A minibinder on a clostridial MarR-family regulator

The surface that the binder covers is built mostly from helices, with aliphatic and aromatic side chains bordered by charged ones. It belongs to a MarR-family transcriptional regulator from Clostridia, and the binder is a three-helix protein of 65 residues. All structures and changes in binding described here come from computation, not measurement.

Target sequence: MEDRDLSIMLLKNIHVFHSIVKVIVSERNESRILTERQFFALKKMAEIDKMELKNLSKVLHVSTSSLCILLNKLVEQGYVYREEDKKDRRNTFYGITEKGSEVLEIEKADILKIINKKIELIDEDKREDLYKALDLVFDTLIGTLNN

Starting binder: NILEEIREAIRSGTEEAQQKVLDLLLDFLFGSGSDDPETQFMAYLAFQAVITILLSIRRKKREEQ

Predicted structure:
Amino acid sequence: MEDRDLSIMLLKNIHVFHSIVKVIVSERNESRILTERQFFALKKMAEIDKMELKNLSKVLHVSTSSLCILLNKLVEQGYVYREEDKKDRRNTFYGITEKGSEVLEIEKADILKIINKKIELIDEDKREDLYKALDLVFDTLIGTLNN
Amino acid sequence: NILEEIREAIRSGTEEAQQKVLDLLLDFLFGSGSDDPETQFMAYLAFQAVITILLSIRRKKREEQ
């Protein structure tokens, strides 16, 4: 252990968790209704009121041309609505529909369900020790990052 | 700040806290900059928190039965 330092052990730990996250995302993608981009767009749109394409492009950090293609698909699927601004017909607003909100909630619940199934594979007698270990690592890392 | 929000969520260990941290995790995983090392590290912290809160919730539910 003297040939290893704390930073090497931390990097290995981060790598393991990254690998587990990849497995979770892969399982989600096998049964997905929304692509990752569609999911993120709907999730952000659920947090705000309807919005113009240009402003939504800024919120999502996506070019307006790419976003237009994405939104047209979401409108076709019934997850997003398009509405002209009555005050200025050059403006088009996009907002999430009730159907879009429902599919978003389903997808969120599915991800959490996948994570829960992984936790169920952990021996019950080790779960308390795991909880204490994760809590300690989190507090230690936060203290280091804030200083 | 986002790190303090995650810490408070772990402390409370509620289903509401779980949803907050899940939302943060999904933003880091599926949002812009997801390949950025700092964003990947934040995803790691959020994922740890999701697991920690899930363990806490499952423990509480077992004790109520």

At the outset, binder helix 1 lies against target F138 and I142. Helix 2 reaches target F39, K43 and I111, and helix 3 runs from target I14 and F17 toward Y131 and E124. Each variant makes its replacements in the running best, initially the starting binder, and is compared with it.

1. F47V is predicted to make no difference. In helix 3, the phenylalanine touches target F17, I20, V21, I24 and I115, whereas valine reaches only F17 and V21. Binder Y44 gains a hydrogen bond to target H18, and such adjustments may offset the lost packing. The starting binder remains the running best.

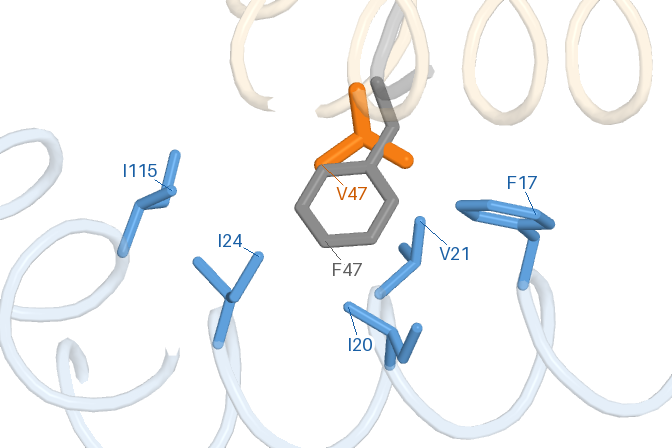
F47V beside target F17, I20, V21, I24 and I115, with the old side chain gray, the new one orange and target residues blue. Dashes in these pictures mark polar contacts in a single prediction; a bond that most other predictions lack is treated as absent in the text.

2. The E4R form of the binder is expected to grip the target just as tightly. Neither side chain at this helix 1 position keeps a lasting contact with the target, which probably explains why reversing the charge goes unnoticed. E4 stays.

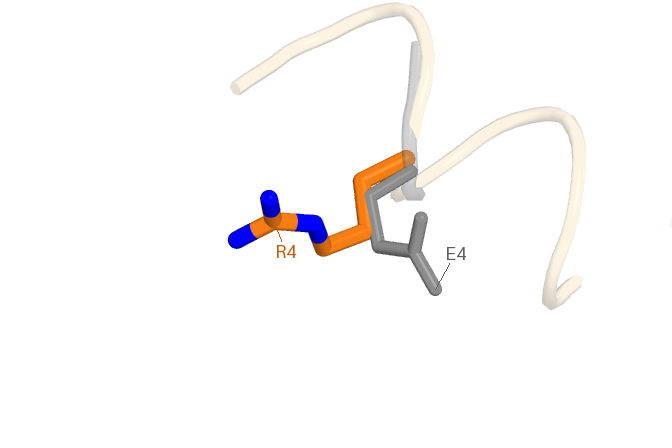
E4R, with no target residue near enough to be drawn.

3. R7F leaves predicted binding as it is. The helix 1 arginine lies against target F138 and forms a salt bridge with D139. Phenylalanine gives up the bridge, keeps F138 and adds I142. An ionic contact appears to be traded evenly for a nonpolar one, and R7 is retained.

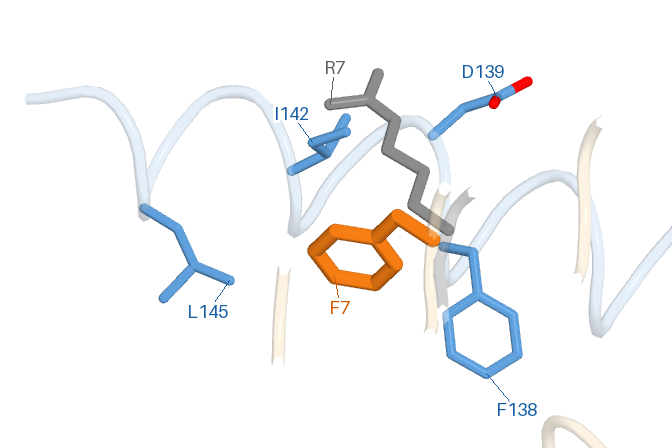
R7F beside target F138, D139, I142 and L145.

4. With F41S, the model finds no change from the running best. The helix 3 ring rests on target I14 and L145, while serine makes no lasting contact. Hydrogen bonds appear from binder S32 to the backbone of target L60 and from binder Y44 to target H18. Either these compensate or the ring contributes little. The replacement is not kept.

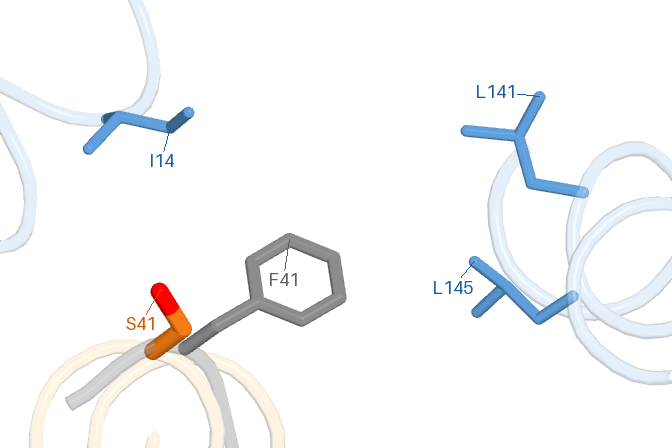
F41S beside target I14, L141 and L145.

5. For the L22F variant, the computed verdict is an improved binder. Leucine in helix 2 only grazes target K108, I111 and L112, but phenylalanine settles against them and I115 as well. Binder L26 also gains contact with target K108, and binder F30 with target I111. The larger ring plausibly fills a space lined by aliphatic side chains and the hydrocarbon stem of the lysine. This variant becomes the running best.

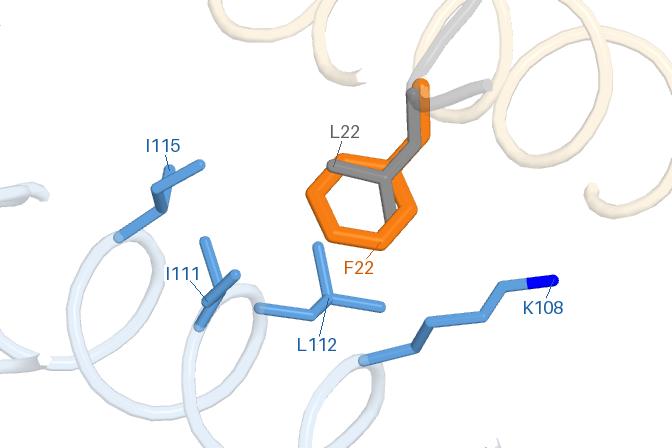
L22F beside target K108, I111, L112 and I115.

6. N1F+L45Q+F47Y+R59Y is predicted to be much worse. In helix 3, Y47 keeps the phenylalanine's contacts but brings a hydroxyl into nonpolar surroundings, and Q45 largely loses the leucine's hold on target F138. Y59 still touches target E128 but cannot form the salt bridge, and the terminal F1 finds no partner. Polar groups on a hydrophobic face are a likely cost, though the replacements cannot be judged separately. None is kept.

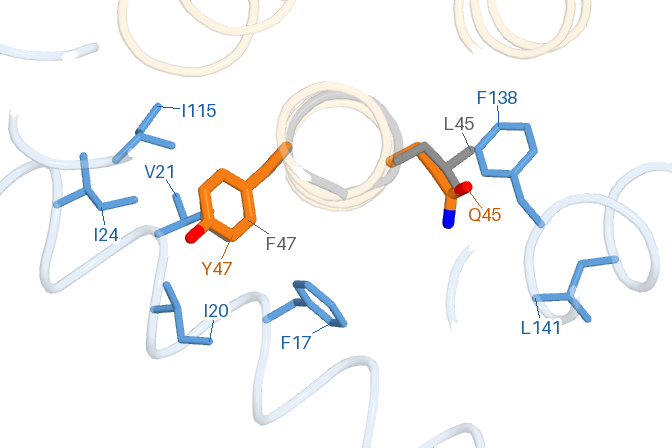
F47Y and L45Q beside target F17, I20, V21, I24, I115, F138 and L141.

7. The R7I+F22K+L25F+L45G form is expected to grip the target far less tightly. I7 touches target I142 but forfeits the arginine's salt bridges to D135 and D139. K22 retains only target L112 from the ring's contacts, and F25 in helix 2 hardly reaches the target. G45 withdraws the side chain that met target F138 and may also destabilize helix 3. Lost packing at positions 22 and 45 is a plausible but untested explanation. The L22F design remains the running best.

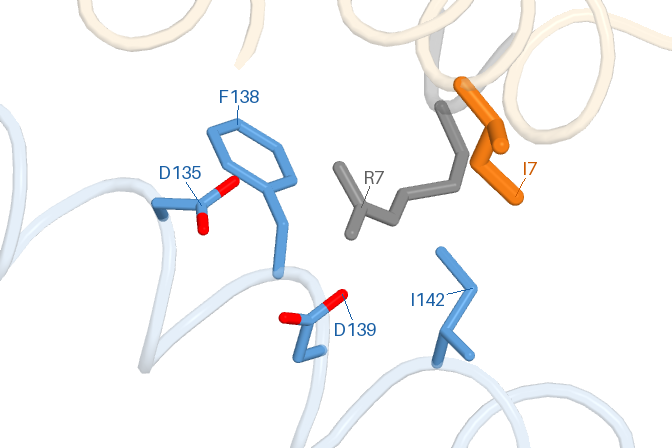
R7I beside target D135, F138, D139 and I142.

8. L29V+G31A+Y44S+T52A strengthens predicted binding. V29 in helix 2 keeps the contact with target V21, and A31, in the following loop, rests on target F40, which glycine only brushed. In helix 3, S44 gives up the tyrosine's contacts with target N13 and F17 but hydrogen-bonds to the backbone of I14. A52 touches target L134 as well as Y131, and binder I10 gains packing and a backbone hydrogen bond with that tyrosine. Smaller side chains may let the helices sit closer, but the gain belongs to the set. All four are carried into the new running best.

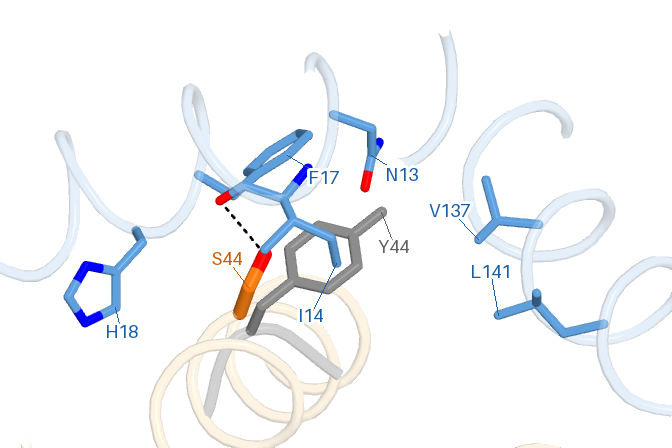
Y44S beside target N13, I14, F17, H18, V137 and L141.

9. F30I+A52F+L54F+R59K is modelled as a large regression from the running best. At the end of helix 2, I30 keeps target E36 and F39 and adds R28, but loses V25, F40 and I111. F52 reaches further, to target D135 and F138, while binder I10 loses its hold on target Y131, possibly through crowding. F54 still meets target I119, and K59 preserves the bridge to target E128. Suspicion falls on positions 30 and 52, neither tested alone, and the set is discarded.

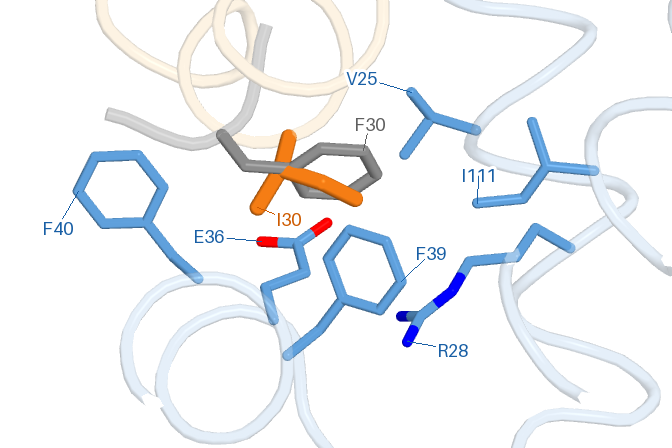
F30I beside target V25, R28, E36, F39, F40 and I111.

10. The R11K variant is computed to be an equivalent binder. The helix 1 arginine forms salt bridges with target D135 and D139, whereas lysine holds neither, and binder I10 loses its hydrogen bond to target Y131. These links seem to add little, perhaps because water competes for them. R11 stays.

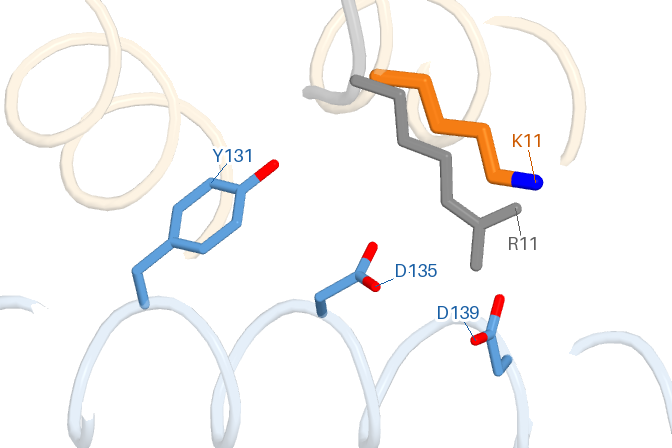
R11K beside target Y131, D135 and D139.

11. The prediction for L54H is worse binding. Histidine keeps the helix 3 leucine's contact with target I119 and adds hydrogen bonds to N116 and E120. Elsewhere, binder I10 loses its hydrogen bond to target Y131, and binder A31 leaves target F40. The new bonds may not repay the cost of stripping water from a polar ring beside an isoleucine, or of the accompanying shifts. L54 is retained.

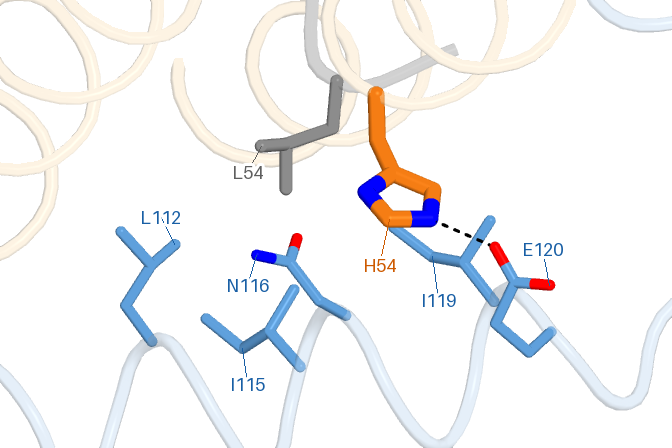
L54H beside target L112, I115, N116, I119 and E120.

12. The E4M+F22A+D23N+L54A form is expected to grip less tightly. A22 loses nearly all of the ring's packing and merely skims target L112. Its neighbor N23 still holds target K43 but lacks the aspartate's salt bridge to K108. M4 gains target I142, and A54 stays against target I119. The loss agrees with the value of F22 seen in variant 5, although the other replacements may contribute. The running best is unchanged.

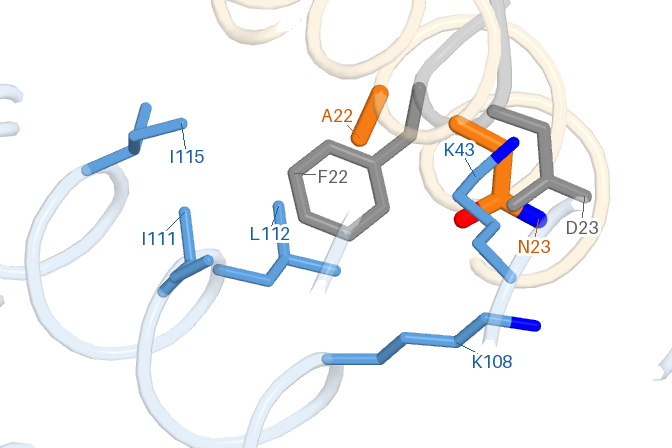
D23N and F22A beside target K43, K108, I111, L112 and I115.

13. S32P leaves modelled binding where it was. The loop serine hydrogen-bonds to the backbone of target L60, while proline lies against target F40 instead. The loop seems to accept either arrangement, and S32 is kept.

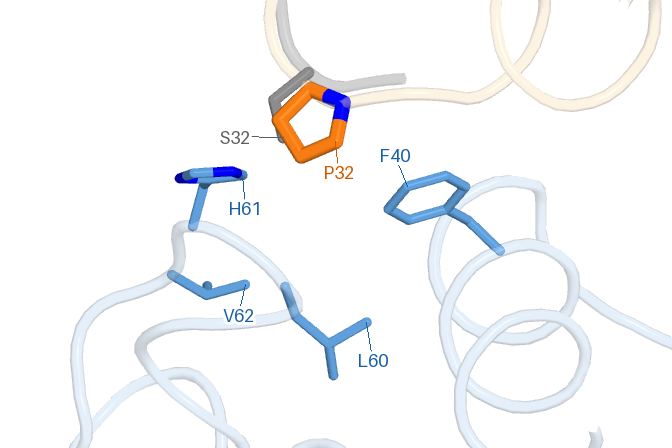
S32P beside target F40, L60, H61 and V62.

14. I6A+F30Y+F47P+A49V gives a steep predicted decline from the running best. The model cannot place this binder reliably, so its new contacts are unknown. Beforehand, I6 and A49 touch target F138, F30 lies by target F39 and F40, and F47 covers the patch around target F17. Proline in the middle of helix 3 could disrupt the fold, but that is an inference from general chemistry. None of the replacements is adopted.

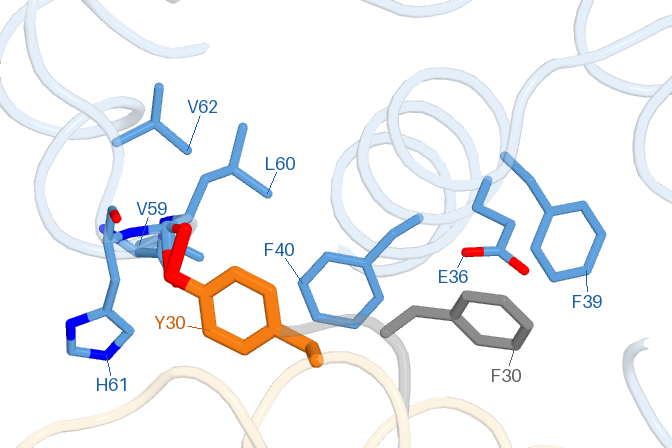
F30Y beside target E36, F39, F40, V59, L60, H61 and V62.

15. For L3Y, the predicted verdict is an equivalent binder. Near the start of helix 1, leucine touches target I142, and tyrosine touches L145 instead. One peripheral nonpolar contact appears to be as good as the other. L3 stays.

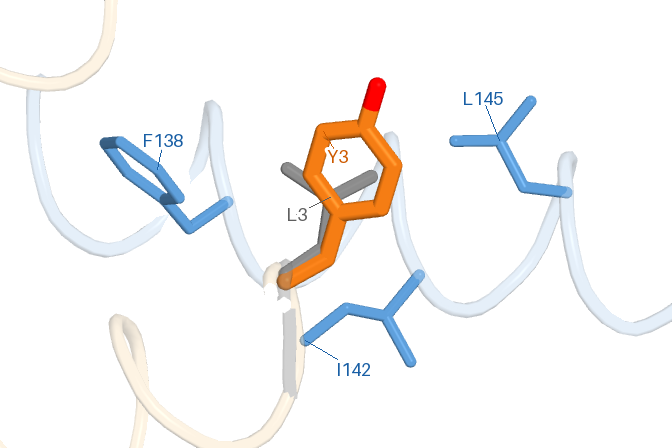
L3Y beside target F138, I142 and L145.

16. D23W+Q40S+Q48V+L54V is computed to be far worse. W23 spreads over target K43, E47, L104 and K108 and hydrogen-bonds to E47, but gives up the salt bridge to K108. In helix 3, V48 gains target F138 and loses the hydrogen bond to N13, while S40 and V54 keep their partners, target H18 and I119. The contacts do not readily explain so large a drop, though valine's modest helix propensity may play a part. The set is rejected.

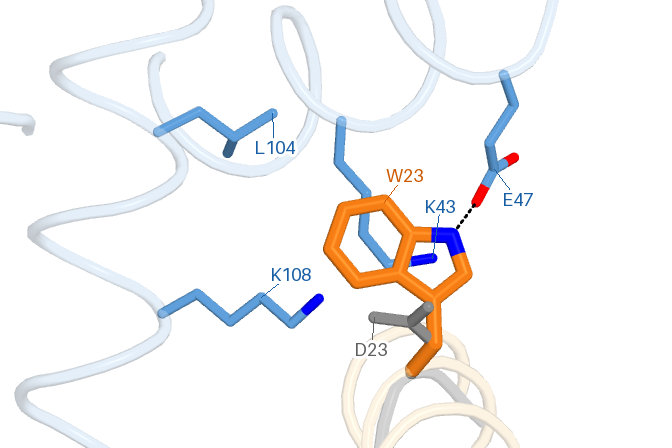
D23W beside target K43, E47, L104 and K108.

17. The V29A+A31S+S44L+S56T form is predicted to grip far less tightly. A29 no longer reaches target V21, and T56 in helix 3 largely loses target Y131, while S31 stays on target F40. L44 touches target I14 and F17 but cannot make the serine's hydrogen bond, and binder Q48 loses its own to target N13. Weakened packing and lost polar links may share responsibility. The running best stands.

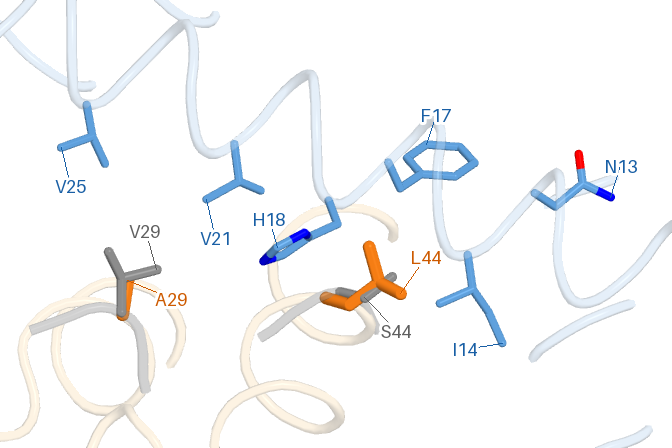
S44L and V29A beside target N13, I14, F17, H18, V21 and V25.

The best design overall is variant 8, which carries L22F+L29V+G31A+Y44S+T52A. It is predicted to bind far better than the starting binder, and its interface is modelled with confidence.

Final binder: NILEEIREAIRSGTEEAQQKVFDLLLDFVFASGSDDPETQFMASLAFQAVIAILLSIRRKKREEQ

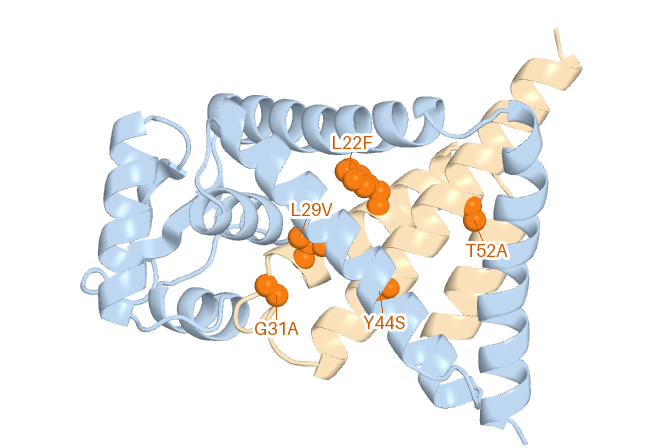
The final complex, with the target pale blue, the binder pale orange and side chains that differ from the start shown as orange spheres.

On this target, the predictions favor broad nonpolar contact from helices 2 and 3. The clearest preference is for phenylalanine at binder position 22, against target K108, I111, L112 and I115. Leucine at 54, beside target I119, is favored over histidine. Evidence from combined replacements also supports F30 by target F39 and F40, L45 by target F138, and the compact set of V29, A31, S44 and A52. At position 47, either phenylalanine or valine serves on the patch around target F17 and V21.

Around this core, binder D23 and D27 pair with target lysines, and binder R58, R59 and R62 with target glutamates, although none of these is tested alone. Positions 3, 4, 7, 11, 32 and 41 each tolerate the single replacement tried there. The predictions argue against shrinking F22, introducing polar groups at 45 or 54, and placing glycine or proline within helix 3, with only the histidine at 54 computed to be costly by itself. They also caution that added contacts and hydrogen bonds need not raise the predicted affinity.